A histidine on a loop, with a phenylalanine, an arginine and aliphatic side chains nearby, marks this site on the ascorbate-specific PTS system EIIA component from Helcococcus. The binder is a 93-residue helical miniprotein. All structures and binding effects here are predicted by computer, not measured at the bench.

Target: MKKSMIEIDVEVKDKREAVERAGKILYENGYVEKEYIPAMIKTLEEFGPYIVITKGVALPHARPEEGALKSGICVVRLKESIKFGNLDNDPVEILIGLSSLGNDEHLRNIQIVLSILENEQNMSILKFGSVEEIYNIFERLTIKSQEV

Starting binder: DDDRSRERRERTLRRIRRLFDILIEEFIDEIKEGDDDIDDIELFYILLRRYLKFRRKVKDASGDDDDDEEIREIMREFKEKLLEAVEEIIENR

The predicted pose of the binder on its target:
Amino acid sequence: MKKSMIEIDVEVKDKREAVERAGKILYENGYVEKEYIPAMIKTLEEFGPYIVITKGVALPHARPEEGALKSGICVVRLKESIKFGNLDNDPVEILIGLSSLGNDEHLRNIQIVLSILENEQNMSILKFGSVEEIYNIFERLTIKSQEV
Amino acid sequence: DDDRSRERRERTLRRIRRLFDILIEEFIDEIKEGDDDIDDIELFYILLRRYLKFRRKVKDASGDDDDDEEIREIMREFKEKLLEAVEEIIENR
Repeated sequence: MKKSMIEIDVEVKDKREAVERAGKILYENGYVEKEYIPAMIKTLEEFGPYIVITKGVALPHARPEEGALKSGICVVRLKESIKFGNLDNDPVEILIGLSSLGNDEHLRNIQIVLSILENEQNMSILKFGSVEEIYNIFERLTIKSQEV
Repeated sequence: DDDRSRERRERTLRRIRRLFDILIEEFIDEIKEGDDDIDDIELFYILLRRYLKFRRKVKDASGDDDDDEEIREIMREFKEKLLEAVEEIIENR
């Protein structure tokens, strides 16, 4: 993961712009083709509130054949939380965008996300920490996942 | 008072273990019932949603006892069961 995959204080007007920003980060860093961005929007439309996986956190992604080039994780922390339509988990402040090339890499990304979301200190860093602090979470977890 | 605290903890742990069994069964039923129609993206959303739902219910029942060793073990076991079930389905595709 690169520090350029993490953006904080991001200003968007709605959930569509939030998801597009996550996709743009993946694209600008060489993880996906440009077509992956509208594919992420299609997934947002298809799954609706289900992409909001826990309180304040959405997990946008698309299918590998829709433009994934590398497996990667990006983080977007919004300056102002926005509604995605999930009555239990809205508003959303954090988006974790994913790209995956295959099932093994997808499972690895899911394990990383679960490890972050199950730990209150990691959640606090996502909500309030610096880019450096967020980056260090992912660096530690990426190394641990490869050792399994 | 220590006895009452232990009794409340034991009742909480029994409730959490029942939630564990219920939510695992619901997860297995959901992914097996829709196996032919569930793509990998949907499967991963189901896994994440089920894990985080259980974690939320555990916190509601226990009042943020993340430091409780038995609760941490229960959470780890739940995660492992979800991952194993998803991995099995993916390996058979």

The histidine is the target's H61. The binder faces the site mainly with helix 2, supported by helix 3. Each variant is built on and compared with the template, the best design up to that point.

## Positions 47 and 52

What does L47->N/L52->P do to the binder? It is predicted to be harmful, and no reliable bound arrangement emerges. In the template, binder L52 rests on target I53, T54 and L117, while binder L47 only grazes target I110 and L114. Proline probably disrupts helix 2, and asparagine suits nonpolar surroundings poorly, so either could be responsible.

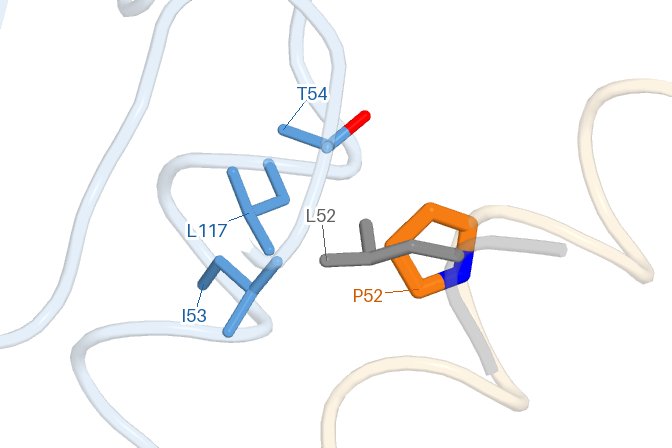
L52->P near target I53, T54 and L117, with the old side chain gray, the new one orange and target residues blue. Only one of the repeated predictions is pictured each time, with dashes for its possible hydrogen bonds; the text follows the consensus of the predictions, so the two can differ.

## Positions 44 and 87

How does F44->Y/E87->M fare? The pair is predicted to be harmless but brings no gain. Binder F44 lies against target H106, L107 and I110, and tyrosine keeps the first two. Methionine gives up binder E87's contact with target L107. Binder I41 gains a backbone hydrogen bond to target H106, which may offset the losses. The template stays.

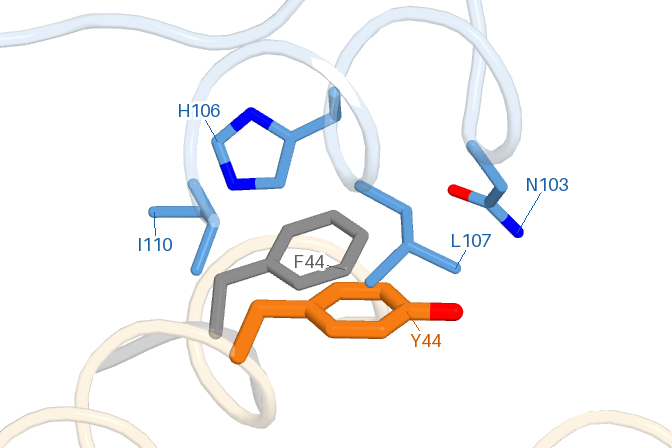
F44->Y beside target N103, H106, L107 and I110.

## Positions 42 and 45

What follows from E42->F/Y45->I? The predicted effect is neutral, so the template stands. Binder Y45 touches target F47, I51, I53, L59 and H61, hydrogen-bonding to H61 and the L59 backbone. Isoleucine forms neither bond and touches only target Y50 and L59. Phenylalanine at binder 42 keeps the contact with target F47 and adds Y50, so aromatic packing may compensate.

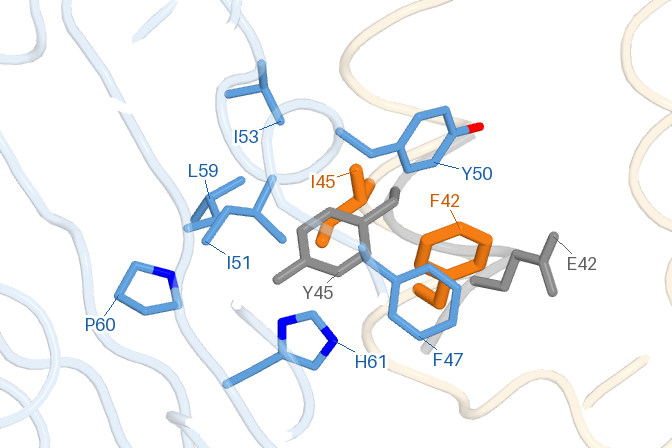
Y45->I and E42->F near target F47, Y50, L59 and H61.

## Positions 44 and 79

Where does F44->Q/K79->G leave the design? This variant is predicted to be harmful. Glutamine hydrogen-bonds to target H106 and still touches I110, but loses the contact that binder F44 makes with target L107. Glycine removes both binder K79's packing on target L114 and its salt bridge to E118. Less nonpolar cover and a more flexible helix 3 are both plausible causes.

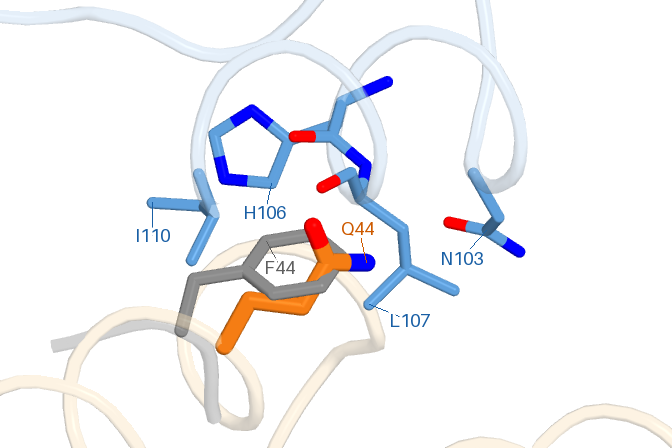
F44->Q with target N103, H106, L107 and I110.

## Positions 79 and 90

What happens with K79->P/I90->V? Harm is predicted, with no dependable placement on the target. In the template, binder K79 meets target L114 and E118, and binder I90 meets target N103. Valine is a modest trim, whereas proline lacks the backbone NH that a helix needs. Distortion of helix 3 is the likelier explanation, though the two are not tested apart.

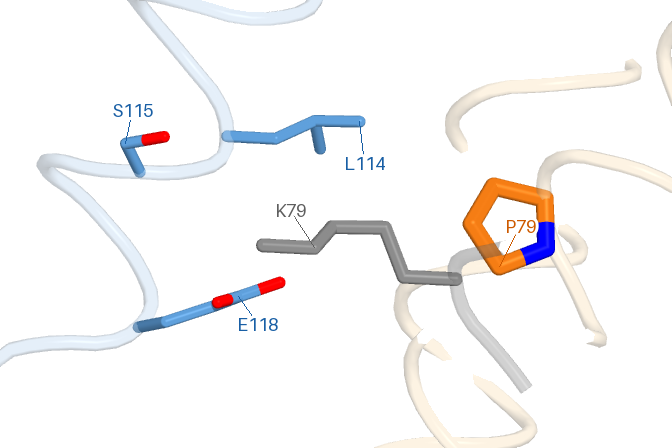
K79->P near target L114, S115 and E118.

## Positions 55 and 57

What is the effect of R55->F/K57->I? It is predicted to be helpful, and this variant becomes the template. Binder R55 lies against target E118 and hydrogen-bonds to its backbone, while phenylalanine keeps only the packing. Binder position 57 has no lasting target contact before or after. Binder F44 gains a contact with target N103, but the contacts do not clearly explain the improvement.

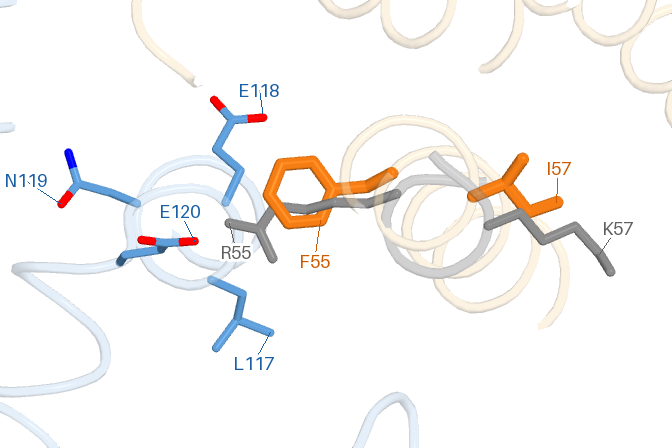
R55->F and K57->I with target L117, E118, N119 and E120.

## Positions 41 and 47

How does the binder respond to I41->D/L47->F? The predictions call this pair harmful. Binder I41 touches target T43, F47, H61, A62 and R63. Aspartate keeps H61 and forms a salt bridge with R63, but loses the rest. Phenylalanine at binder 47 presses more fully on target I110 and L114, while binder K79 loses its salt bridge to target E118. A new charge pair may be poor payment for lost nonpolar packing.

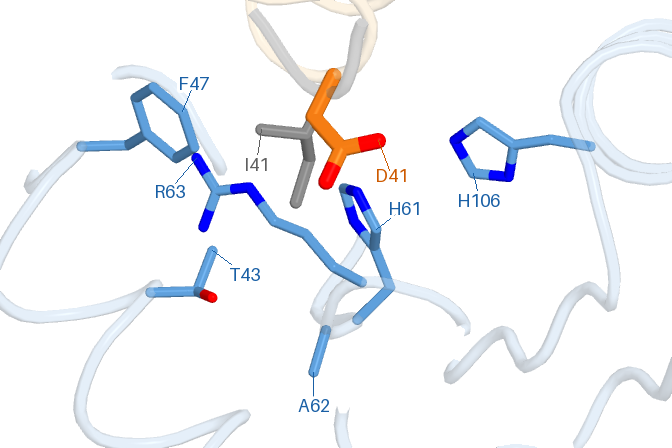
I41->D among target T43, F47, H61, A62, R63 and H106.

## Positions 39 and 56

What comes of D39->A/R56->A? Both together are predicted to be harmless, and the template is unchanged. Binder D39, on a loop, forms a salt bridge with target R63 but also lies near the negative E46. Alanine simply touches R63. The other replacement takes binder R56's positive charge away from target K55. Relief from two repulsions may balance the lost bridge.

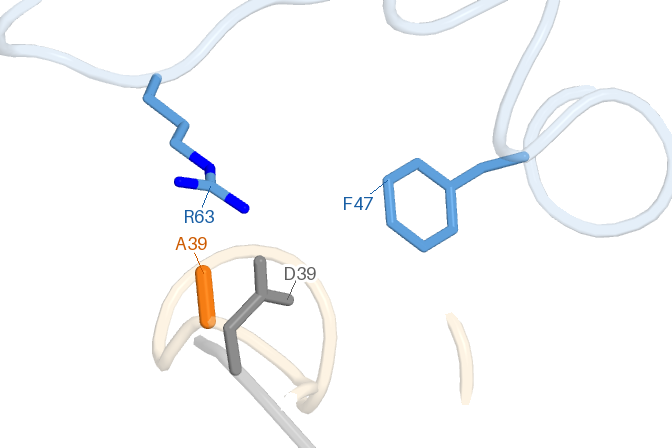
D39->A beside target F47 and R63.

## Positions 40 and 42

Does D40->N/E42->Q make a difference? It does: the pair is predicted to be helpful and joins the template. Asparagine keeps binder D40's hydrogen bond to target N103, and glutamine keeps binder E42's packing on target F47. Since these contacts persist, the benefit may come from shedding two negative charges. Amides can still hydrogen-bond and generally cost less to bury.

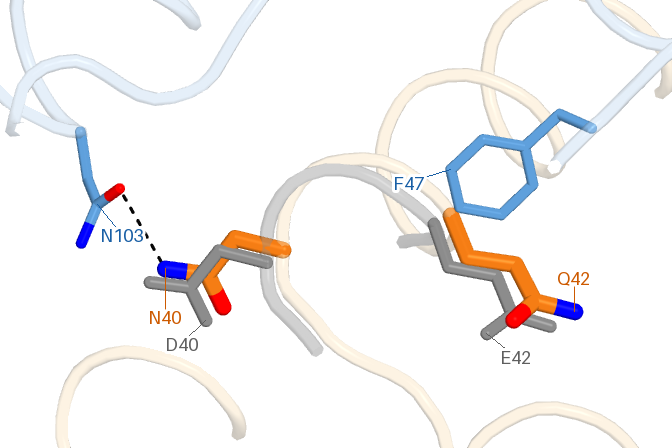
D40->N and E42->Q with target F47 and N103.

## Positions 45 and 83

What does Y45->I/L83->F bring? A helpful effect is predicted, and both replacements are carried forward. Isoleucine again gives up binder Y45's hydrogen bonds, but here keeps its packing on target F47, L59 and H61. Binder L83 touches the polar target Q111, whereas phenylalanine meets L107, a natural partner for a ring. Binder E30 also gains a hydrogen bond to target Y50. Y45->I is neutral with a different partner on the starting design, so it cannot take the credit alone.

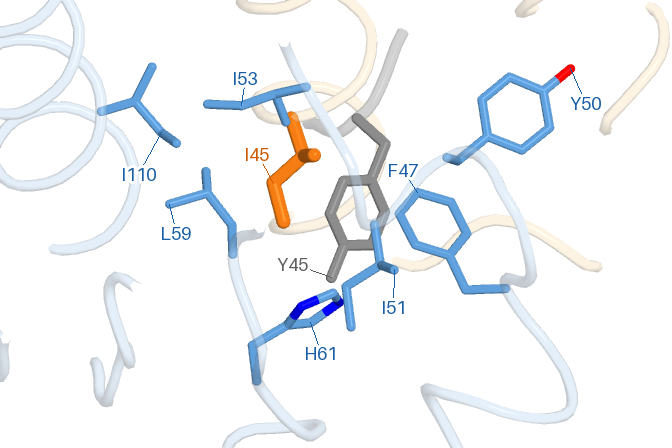
Y45->I among target F47, Y50, I53, L59 and H61.

## Positions 44 and 77

How does F44->L/E77->K compare? It is predicted to be harmless, without displacing the template. Leucine covers target H106, L107 and I110 just as binder F44 does, which suggests that nonpolar bulk matters here more than a ring. Binder position 77 has no persistent target contact with either charge.

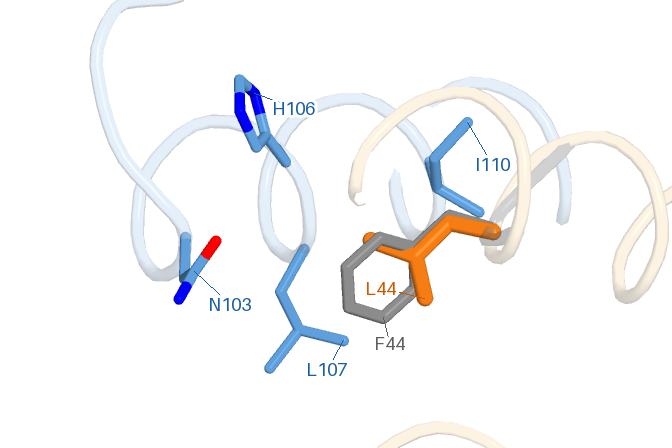
F44->L against target N103, H106, L107 and I110.

## Positions 41 and 56

What results from I41->P/R56->N? This variant is predicted to be very harmful. In the current template, binder I41 rests on target H106 and I110. Proline keeps H106 and adds a backbone hydrogen bond to it, but loses I110. Asparagine hydrogen-bonds to target T54, which binder R56 only brushes. The new bonds seem unable to offset reduced packing or an altered start to helix 2.

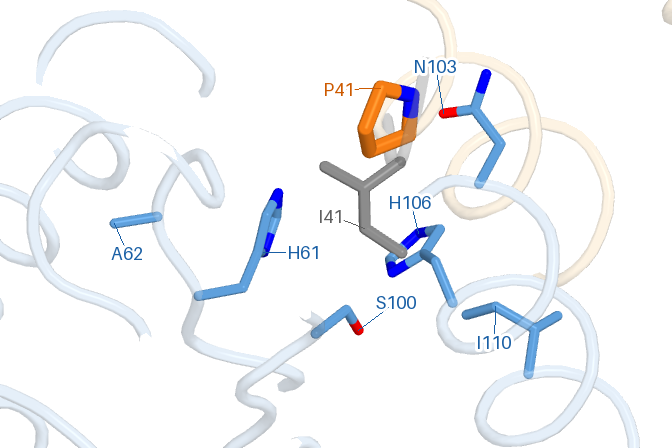
I41->P near target H61, N103, H106 and I110.

## Positions 40 and 42 again

What about N40->L/Q42->A? Severe harm is predicted. Leucine trades binder N40's hydrogen bond to target N103 for contacts with G102 and H106. Binder Q42 by now touches target F47 and hydrogen-bonds to H61, whereas alanine merely skims Y50. Binder E30's bond to target Y50 also disappears. These lost polar contacts may explain the drop, as may the uncovering of target F47.

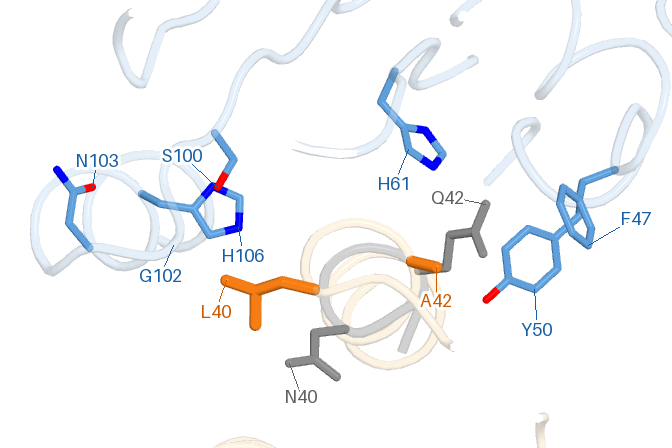
N40->L and Q42->A near target F47, Y50, H61, G102, N103 and H106.

## Positions 39 and 56 again

Does D39->E/R56->M change the picture? The prediction is a harmless exchange, and the template is retained. Like binder D39, glutamate forms a salt bridge with target R63 while sitting near the negative E65. Methionine loses only binder R56's faint contact with target T54. Little changes at the interface, which fits the outcome.

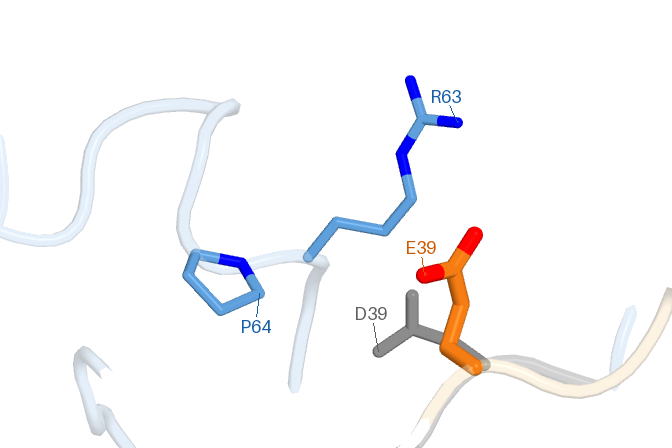
D39->E beside target R63 and P64.

## Positions 30 and 41

How does E30->P/I41->A turn out? It is predicted to be strongly harmful. Proline removes binder E30's hydrogen bond and packing with target Y50, and may disturb helix 1. Alanine at binder 41 touches target H106 and bonds to it through the backbone, but lacks isoleucine's contact with I110. Either loss could contribute.

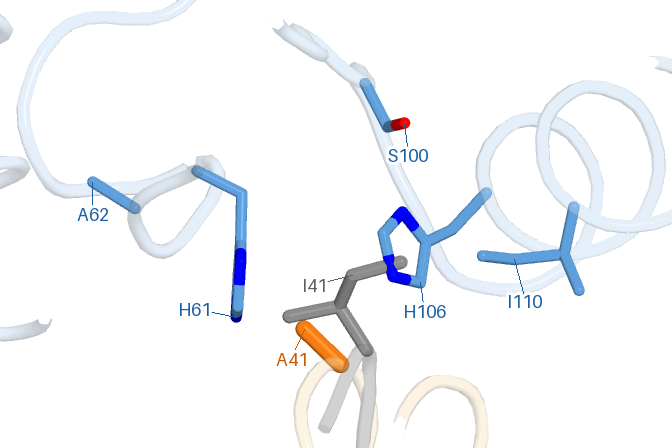
I41->A near target H61, A62, S100, H106 and I110.

## What the target wants

The best design carries D40->N/E42->Q/Y45->I/R55->F/K57->I/L83->F. It is predicted to bind far better than the starting design, and its interface is modelled with confidence.

Final binder: DDDRSRERRERTLRRIRRLFDILIEEFIDEIKEGDDDIDNIQLFIILLRRYLKFFRIVKDASGDDDDDEEIREIMREFKEKLFEAVEEIIENR

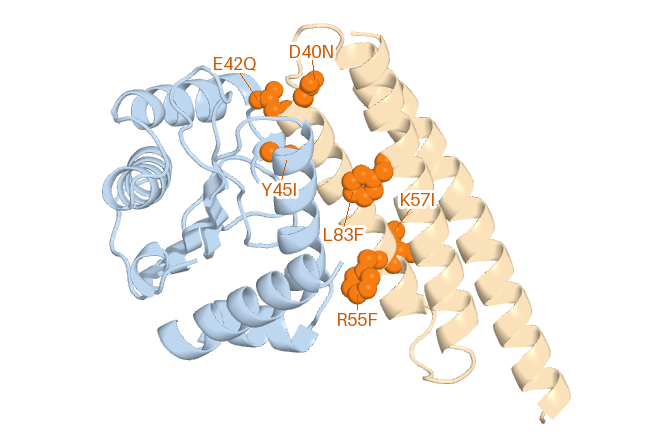
The whole final complex, with the target pale blue, the binder pale orange and the side chains that differ from the start as orange spheres.

The predictions favor a nonpolar face on helix 2. Binder I41 and F44, or leucine at 44, cover the target's H106 and I110 region, and binder I45 meets target F47, L59 and H61. Binder L48 and L52 continue the stripe over target I53, L114 and L117, with binder Y51 and F55 against target E118. From helix 3, binder K79 and F83 cover target L114 and L107.

Around this face, the predictions favor neutral amides at binder 40 and 42, hydrogen-bonding to target N103 and H61. Binder E30 and R49 flank target Y50. Binder positions 39, 56 and 77 appear tolerant.

Every variant that replaces binder I41, removes K79 or puts proline in a helix is predicted to do worse, as is the one that strips both amides. Because the replacements come in pairs, these are patterns to avoid rather than verdicts on single residues.